The starting design is a 125-residue nanobody that sits against an EthD domain-containing protein from Nocardia, mainly through CDR3. Everything said here about structure and binding comes from computational prediction, not measurement.

Target: MHLIVFSSPRAGMDEEYNTWYTEVHIPDMLEIPGVKSCTRLRAQPVGGQPPEFAYQADYDIDGDAGAVLKEIKDRSTDGRIRLSPSIDPAAMKVTVWESL

Starting design: EVQLVESGGGVVQPGGSLRLSCAASGFTLSRYIMYWYRQAAGIERELIASINKRGNTDYVDSVKGRFTISRDNSENTMYLQMNSLRAEDTGLYYCAKLDLDLDPERDTLTAEDYWGQGTLVTVSS

Folding the sequences together gives this model.
């Protein structure tokens, strides 16, 4: 299973966003049972249109994606997952993918 | 309904102290991780301190040993005690509630953030 997060930070906050994501957020996410690894990607426009999102985080999940989503919510509430003000709530999309 | 109101900012000399308050309404502050951020002119907001549900605190290196975050659950209020203030501590200070929630319409997670209006701290000689 893959949990794929597409996102763009608030304008002008890329450096804070990427530093927080790599140094703080991913370590917190990896403590969730079943979250195996994360690969971060930056969008590279190939055609004439700008990408919808600037960044992608691809989490390799072992087990139930619904349970992982619940853990993310619970841990973000109590502080085991730390968030950044660079997050733009209007520019974030969380998706779940099955391996074929 | 979630509201955060910062207070306690002011003008202080280098080496002085201030205590900032963050009064919360619409939620129980002690059930959430809470954050203090600051913003100097022309600079992005920077995290300076956090306190989680269990009361564990975390600080950026530039304020460790000088700043103390705390809360009073009976007043639903978080505090930032700032000692040994320096000119570089000048800025607008915010408390924040940052959260991820399940969005029933999208069957996924969405980010939410709540900020106060900020309280100004000026450290000047």
């Amino acid at each position: 299973m893959h949990l794929i997060v597409f996102s763009s930070p608030r304008a002008g906050m890329d450096e804070e966003y990427n530093t927080w994501y790599t140094e703080v957020h991913i370590p917190d996410m990896l403590e969730i049972p079943g979250v195996k690894s994360c690969t971060r990607l930056r969008a590279q426009p190939v055609g004439g249109q700008p990408p919808e999102f600037a960044y992608q985080a691809d989490y390799d999940i072992d087990g139930d994606a619904g349970a992982v989503l619940k853990e993310i919510k619970d841990r973000s509430t109590d502080g085991r997952i730390r968030l950044s003000p660079s997050i733009d709530p209007a520019a974030m999309k969380v998706t779940v993918w099955e391996s074929l | 309904e979630v509201q955060l109101v910062e207070s306690g900012g002011g003008v202080v000399q280098p080496g002085g102290s201030l205590r900032l308050s963050c009064a919360a309404s619409g939620f129980t502050l002690s059930r959430y991780i809470m954050y203090w951020y600051r913003q100097a002119a022309g600079i992005e907001r920077e995290l300076i301190a956090s306190i989680n549900k269990r009361g564990n605190t975390d600080y950026v290196d530039s304020v460790k040993g000088r700043f103390t975050i705390s809360r009073d659950n009976s007043e639903n209020t978080m505090y930032l005690q700032m000692n040994s203030l320096r000119a570089e501590d000048t800025g607008l200070y915010y408390c924040a509630k940052l959260d991820l929630d399940l969005d029933p319409e999208r069957d996924t997670l969405t980010a939410e953030d709540y900020w106060g209006q900020g309280t100004l701290v000026t450290v000047s000689s």

Numbering runs sequentially along each chain and follows no antibody scheme. In CDR3, L100, L102 and L109 lie along a target helix, while L98 rests on the target loop from L83 to P85. Binder D101 and D113 form salt bridges with target K73 and R10, respectively. CDR1 and CDR2 meet the end of the helix, and framework Y37 and W115 touch target P85.

Each substitution below is in the binder. Each design is built on, and compared with, the best so far, called the reference.

## Design 1: L100→W

L100→W, applied to the starting design, is predicted to yield a looser binder. L100 lies against target S76 and L83, and the variant cannot be placed with confidence. The broad indole may fit poorly between helix and loop.

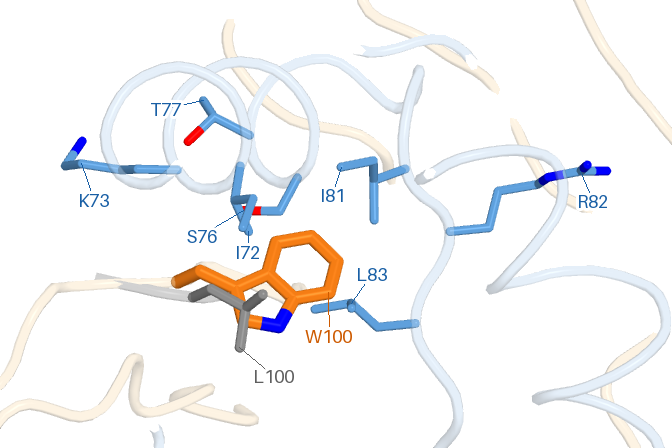
L100→W overlaid on the earlier pose near target S76 and L83, with the old side chain gray, the new one orange and target residues blue. In every panel, a dashed line is a polar contact in that particular model; the text goes by what most predictions agree on, which may be fewer bonds.

## Design 2: L98→V

Set against the reference, the L98→V variant is computed to bind more weakly. L98 covers target L83, S84 and P85; with valine, no reliable arrangement emerges. Valine is still hydrophobic, but it is shorter and branches nearer the backbone, so it may not reach this loop.

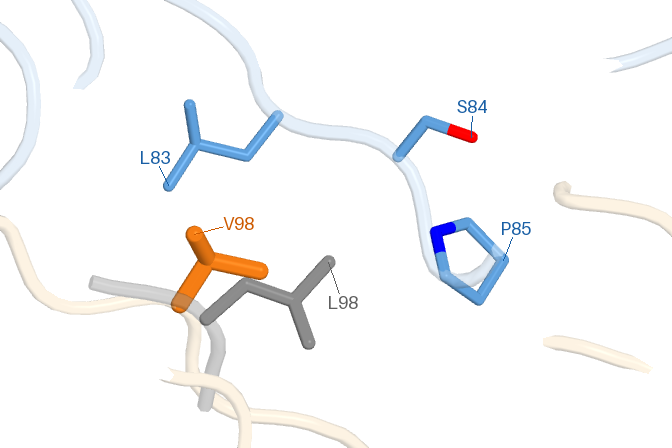
L98→V overlaid on the earlier pose beside target L83, S84 and P85.

## Design 3: L98→T

L98→T leaves the nanobody a much weaker binder in the model, with no settled placement. Threonine resembles valine in shape but carries a hydroxyl in place of one methyl. The larger loss suggests that polarity adds a penalty against target L83 and P85.

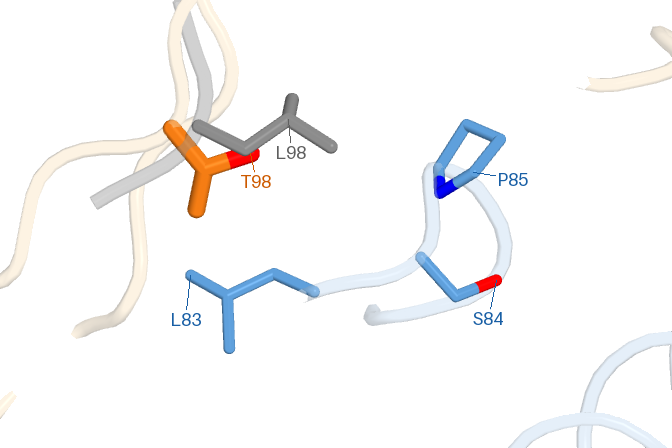
L98→T superimposed on the earlier pose, with target L83, S84 and P85.

## Design 4: L102→G

With L102→G, the binder is expected to bind far less avidly. Leucine leans on target K73, whereas the variant's position is uncertain. Glycine removes the side chain and frees the backbone, so both lost packing and a floppier CDR3 could contribute.

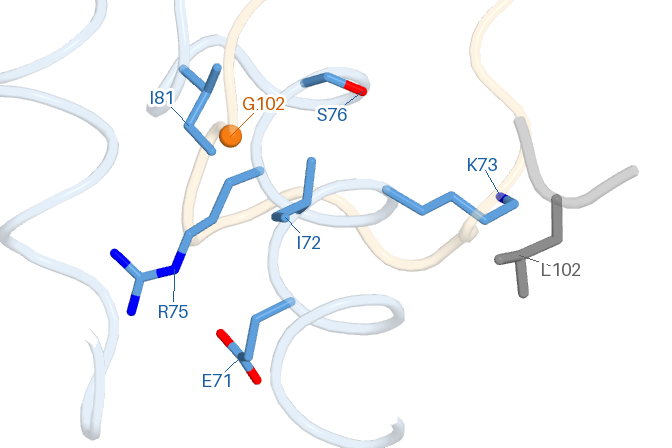
L102→G laid onto the earlier pose near target I72, K73 and S76.

## Design 5: L109→I

Compared with the reference, the binder carrying L109→I shows a loss of predicted affinity. L109 nestles against target L69 and I72, and the variant gives no dependable complex. These side chains are isomers, so branching probably matters more here than size.

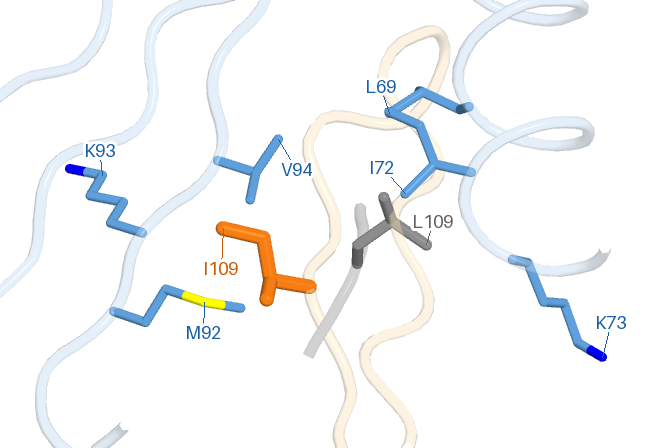
L109→I laid onto the earlier pose near target L69, I72 and V94.

## Design 6: D101→Y

In the model, D101→Y renders the binder less sticky toward the target. Aspartate pairs with target K73, a salt bridge that neutral tyrosine cannot make. That may explain the loss, although the new contacts are unresolved.

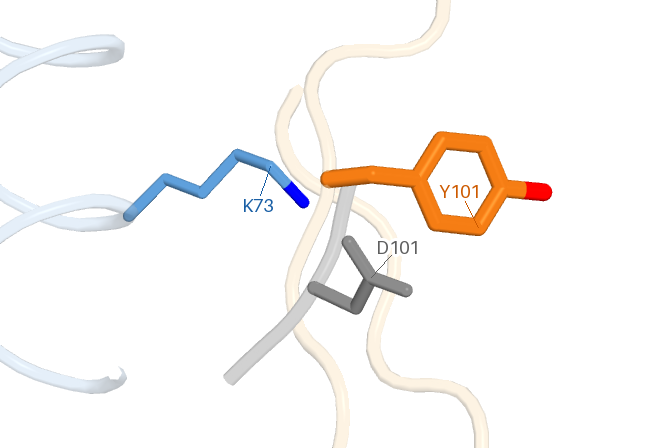
D101→Y beside target K73.

## Design 7: D99→E/D113→T

D99→E/D113→T yields a looser predicted binder. In the reference, D99 hydrogen-bonds to target T77 and D113 pairs with target R10. One substitution lengthens a side chain and the other removes a charge. The variant has no trustworthy placement, and their effects cannot be separated.

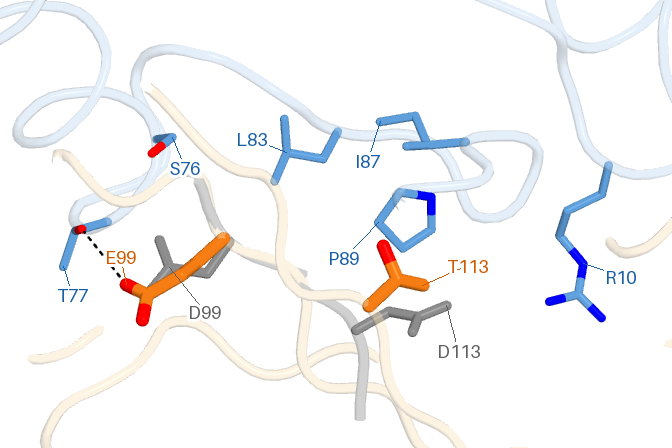
D99→E/D113→T with target residues including R10, T77 and P89.

## Design 8: L98→I/L102→P

The L98→I/L102→P variant is modelled as binding more weakly than the reference. The original leucines touch the target's L83–P85 loop and K73, respectively; where their replacements sit is unclear. Either isoleucine's different branching or proline's restricted backbone could disturb the fit.

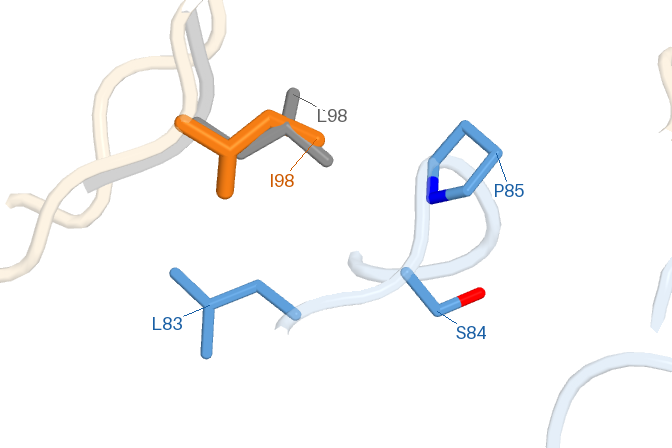
L98→I overlaid on the earlier pose at target L83, S84 and P85.

## Design 9: I33→T/T108→H

I33→T/T108→H is predicted to leave the nanobody a weaker binder. I33 contacts target D78 and G79 and shares a backbone hydrogen bond with T77, while binder T108 bonds to the backbone of target V94. The variant does not dock convincingly, and either site could be responsible. The starting design remains the reference.

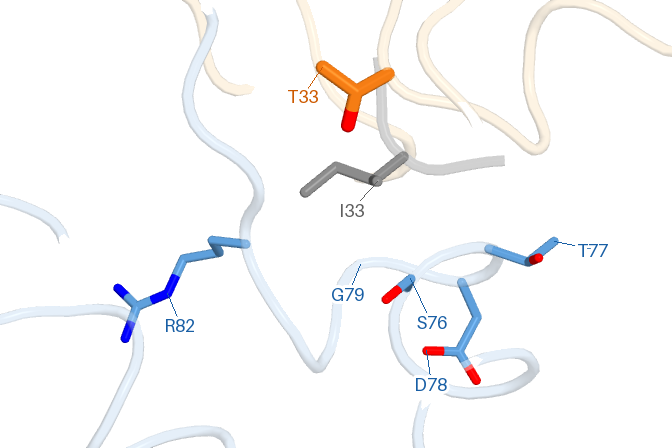
I33→T near target T77, D78 and G79.

## Design 10: R31→D

With R31→D, the binder is expected to bind more avidly. Both residues only graze target T77 and D78, so direct contacts do not explain the benefit of this CDR1 charge reversal. Elsewhere, binder L100 gains target M92, binder L102 loses target K73, and binder T108 loses its bond to target V94. R31→D is carried forward in the new reference.

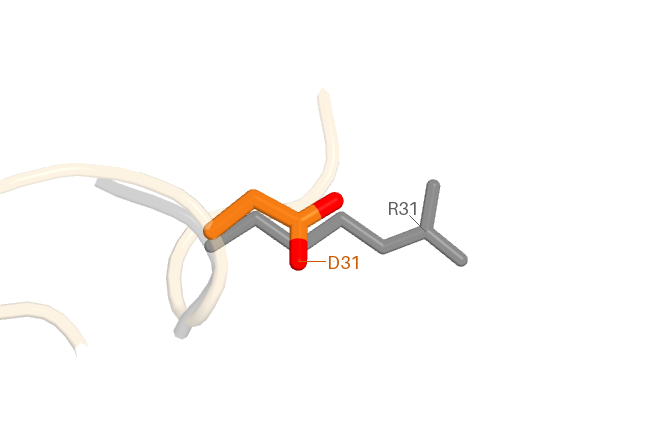
R31→D, with no target residue close enough to draw.

## Design 11: L100→W/D107→G

Relative to the new reference, the binder carrying L100→W/D107→G shows a large loss of computed affinity. L100 touches target S76, L83 and M92 and bonds through its backbone to K73; binder D107 merely brushes target L69. The variant cannot be positioned reliably. Tryptophan is a suspect, given design 1, but glycine's share is unknown.

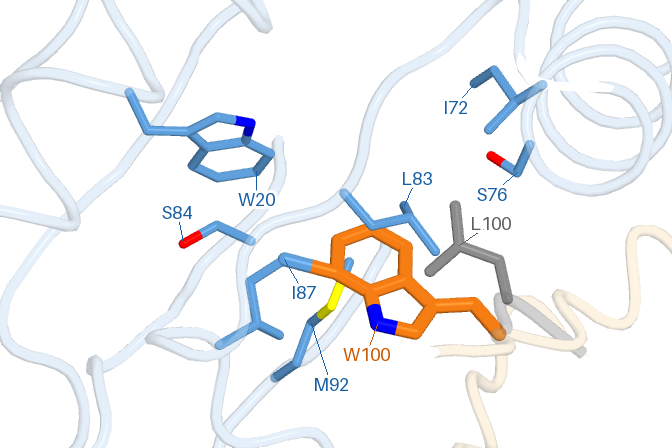
L100→W among target residues including S76, L83 and M92.

## Design 12: Y32→Q/Y35→F

Y32→Q/Y35→F renders the modelled binder far less sticky. Y32 rests on target T77, and Y35 hydrogen-bonds to the backbone of target L83. Glutamine gives up an aromatic ring and phenylalanine a hydroxyl. Either loss could matter, and no clear binding geometry emerges.

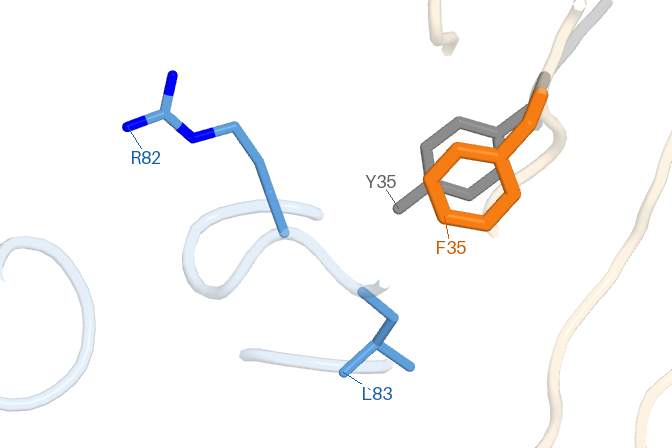
Y35→F beside target R82 and L83.

## Design 13: D107→G/D113→L

D107→G/D113→L, applied to the reference, is predicted to yield a far tighter binder. Where D107 only brushed target L69, G107 makes a backbone-to-backbone hydrogen bond with V96 in a target strand. Position 113 trades its salt bridge with target R10 for packing against P89 and A90. Glycine may let the backbone approach the strand, and leucine plausibly suits the nonpolar patch, but neither can be credited alone.

The whole pose also shifts. Binder Y37 gains a hydrogen bond to target R10, and binder L47 meets target P85. In CDR1, Y32 leaves target T77, while I33 now rests against T77, losing its backbone bond there and its contact with target D78. Both substitutions join R31→D in the reference.

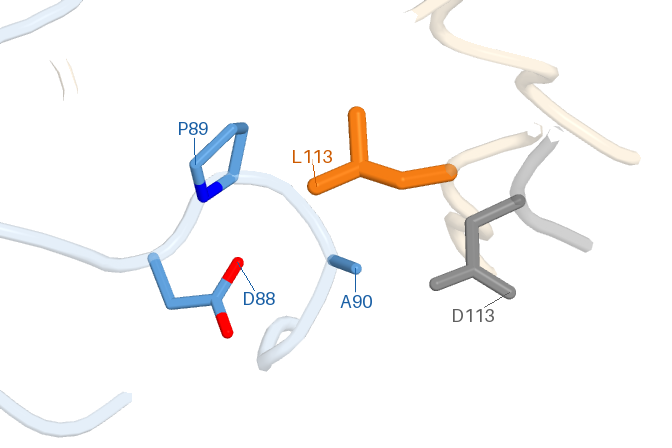
D113→L near target D88, P89 and A90, with the old binder laid onto the new pose.

## Design 14: I33→H/A111→F

Against this reference, the I33→H/A111→F variant is computed to bind far more weakly. Position 33 switches from target T77 to L83, position 111 stays on target M92, and binder R54 loses a salt bridge with target D78. Histidine may loosen the hold on the helix end, or phenylalanine may crowd the strand.

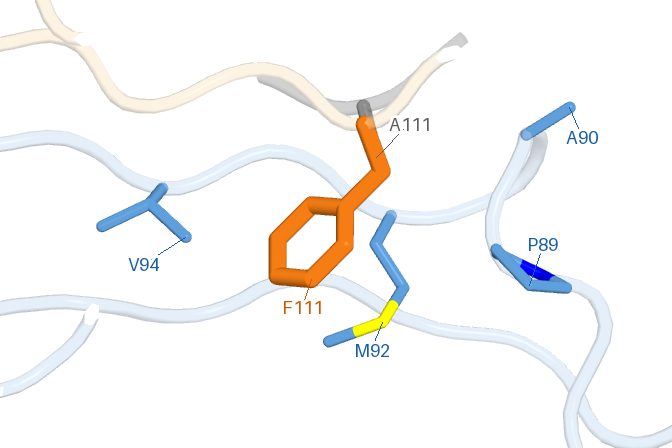
A111→F near target P89, A90, M92 and V94.

## Design 15: E112→F

E112→F leaves the nanobody a weaker predicted binder. Glutamate and phenylalanine both only skim target A90, so the contacts offer no explanation. The added hydrophobic ring finds no substantial partner on the target.

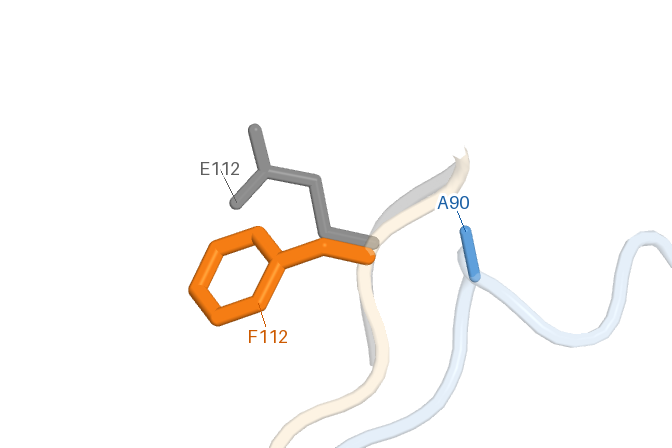
E112→F beside target A90.

## Design 16: L100→Y

With L100→Y, the binder is expected to bind more avidly. In the shifted pose, L100 lies against target K73 and bonds to it through the backbone. Tyrosine lacks that bond but spans target K73 and S76. Binder D58 also gains target P85, and binder R54 exchanges its salt bridge with target D78 for a hydrogen bond to that residue's backbone.

The ring probably covers more of the helix. Tryptophan is larger and was tried only before the shift, so size or setting could explain the contrast. L100→Y enters the reference.

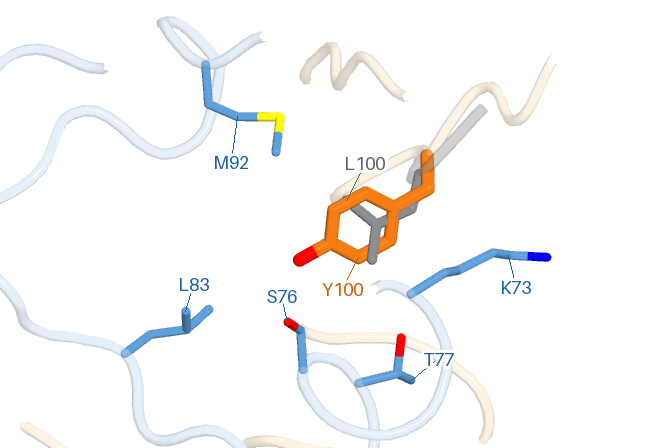
L100→Y with target residues including K73, S76 and T77.

## Design 17: L113→I

Compared with the reference, the binder carrying L113→I shows a large loss of predicted affinity. Leucine sits on target P89 and A90, whereas isoleucine keeps no stable target contact. Hydrophobicity alone seems insufficient, and branching next to the backbone may steer the side chain off this patch.

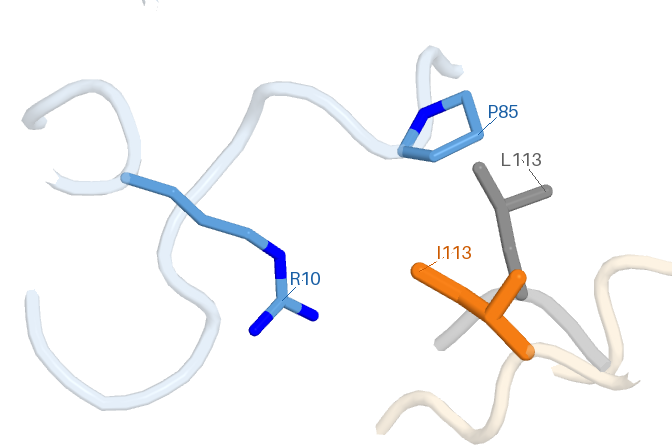
L113→I with target R10 and P85, the old binder laid onto the new pose.

## Design 18: D31→Y

By prediction, D31→Y renders the binder far less sticky. Both residues scarcely reach target T77, so direct contacts again fail to explain this position's influence.

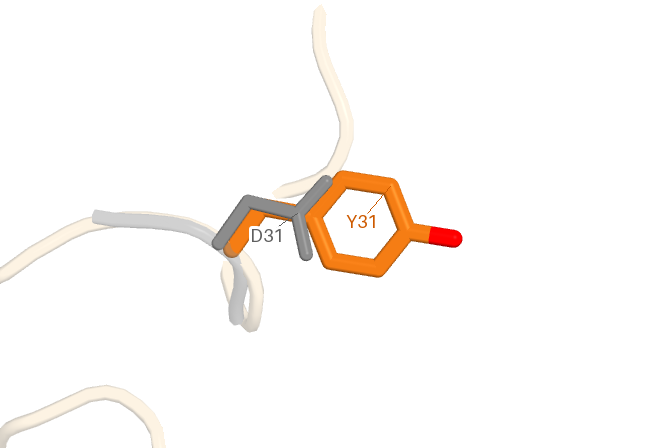
D31→Y, with no target residue near enough to be shown.

## Design 19: T110→D

T110→D yields a much looser binder in the model. Threonine presses against target K93, but aspartate hardly touches it despite their opposite charges. Binder R54 also loses target R80, and binder A111 loses target M92. A strongly hydrated carboxylate may be poorly suited to close packing along this strand.

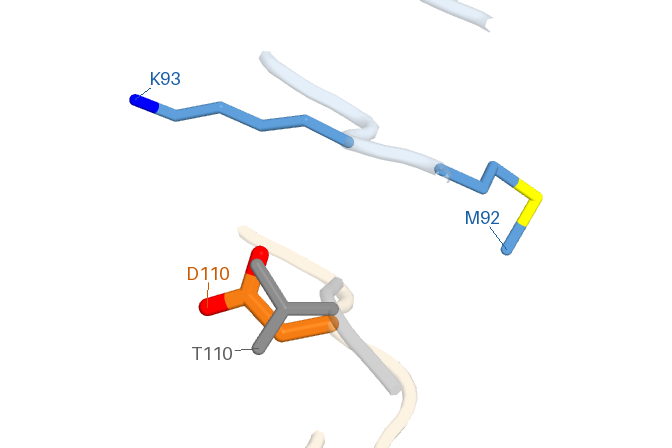
T110→D beside target M92 and K93.

## The best design and what the target favors

Design 16 ranks best overall. It carries R31→D/L100→Y/D107→G/D113→L, has a confidently modelled interface, and is predicted to bind far better than the start.

Final design: EVQLVESGGGVVQPGGSLRLSCAASGFTLSDYIMYWYRQAAGIERELIASINKRGNTDYVDSVKGRFTISRDNSENTMYLQMNSLRAEDTGLYYCAKLDYDLDPERGTLTAELYWGQGTLVTVSS

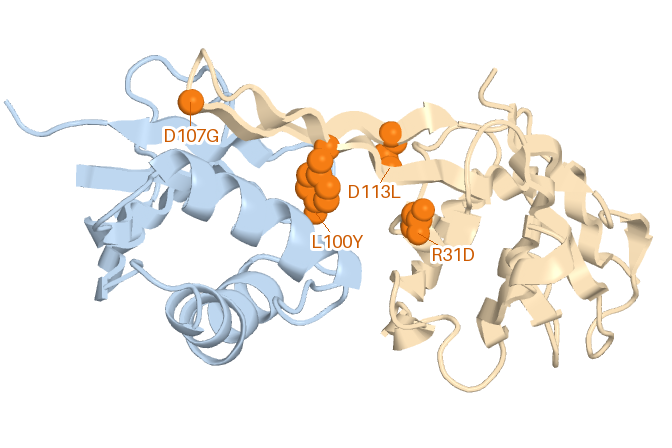
The whole final complex, with the target pale blue, the binder pale orange and the side chains that differ from the start as orange spheres.

The predictions favor a CDR3 that joins three target surfaces. On the helix, they favor tyrosine at binder position 100 against target K73 and S76, leucine at 102 against L69 and K70, and leucine at 109 against I72 and K73. Along the strand, they favor backbone pairing and compact side chains: binder G107 and L109 hydrogen-bond to target V96 and V94, while binder T110 and A111 rest on target K93 and M92. On the loop, they favor leucines at 98 and 113, both against target P89, with 113 also reaching A90.

Around this core, binder I33, K53 and R54 hold the helix end at target T77 and D78. Binder Y35 meets target P89, and binder L47 and D58 meet target P85. Aspartate is preferred at binder position 31, for reasons the contacts do not reveal.

The predictions argue against replacing interface leucines with beta-branched residues at 98, 109 or 113, or with glycine at 102. They also disfavor aspartate at 110, aromatic rings at the peripheral positions 31 and 112 and, at least in the starting pose, tryptophan at 100 or tyrosine at 101. Side-chain shape appears to matter greatly on this target, and a nearby opposite charge does not guarantee a useful contact.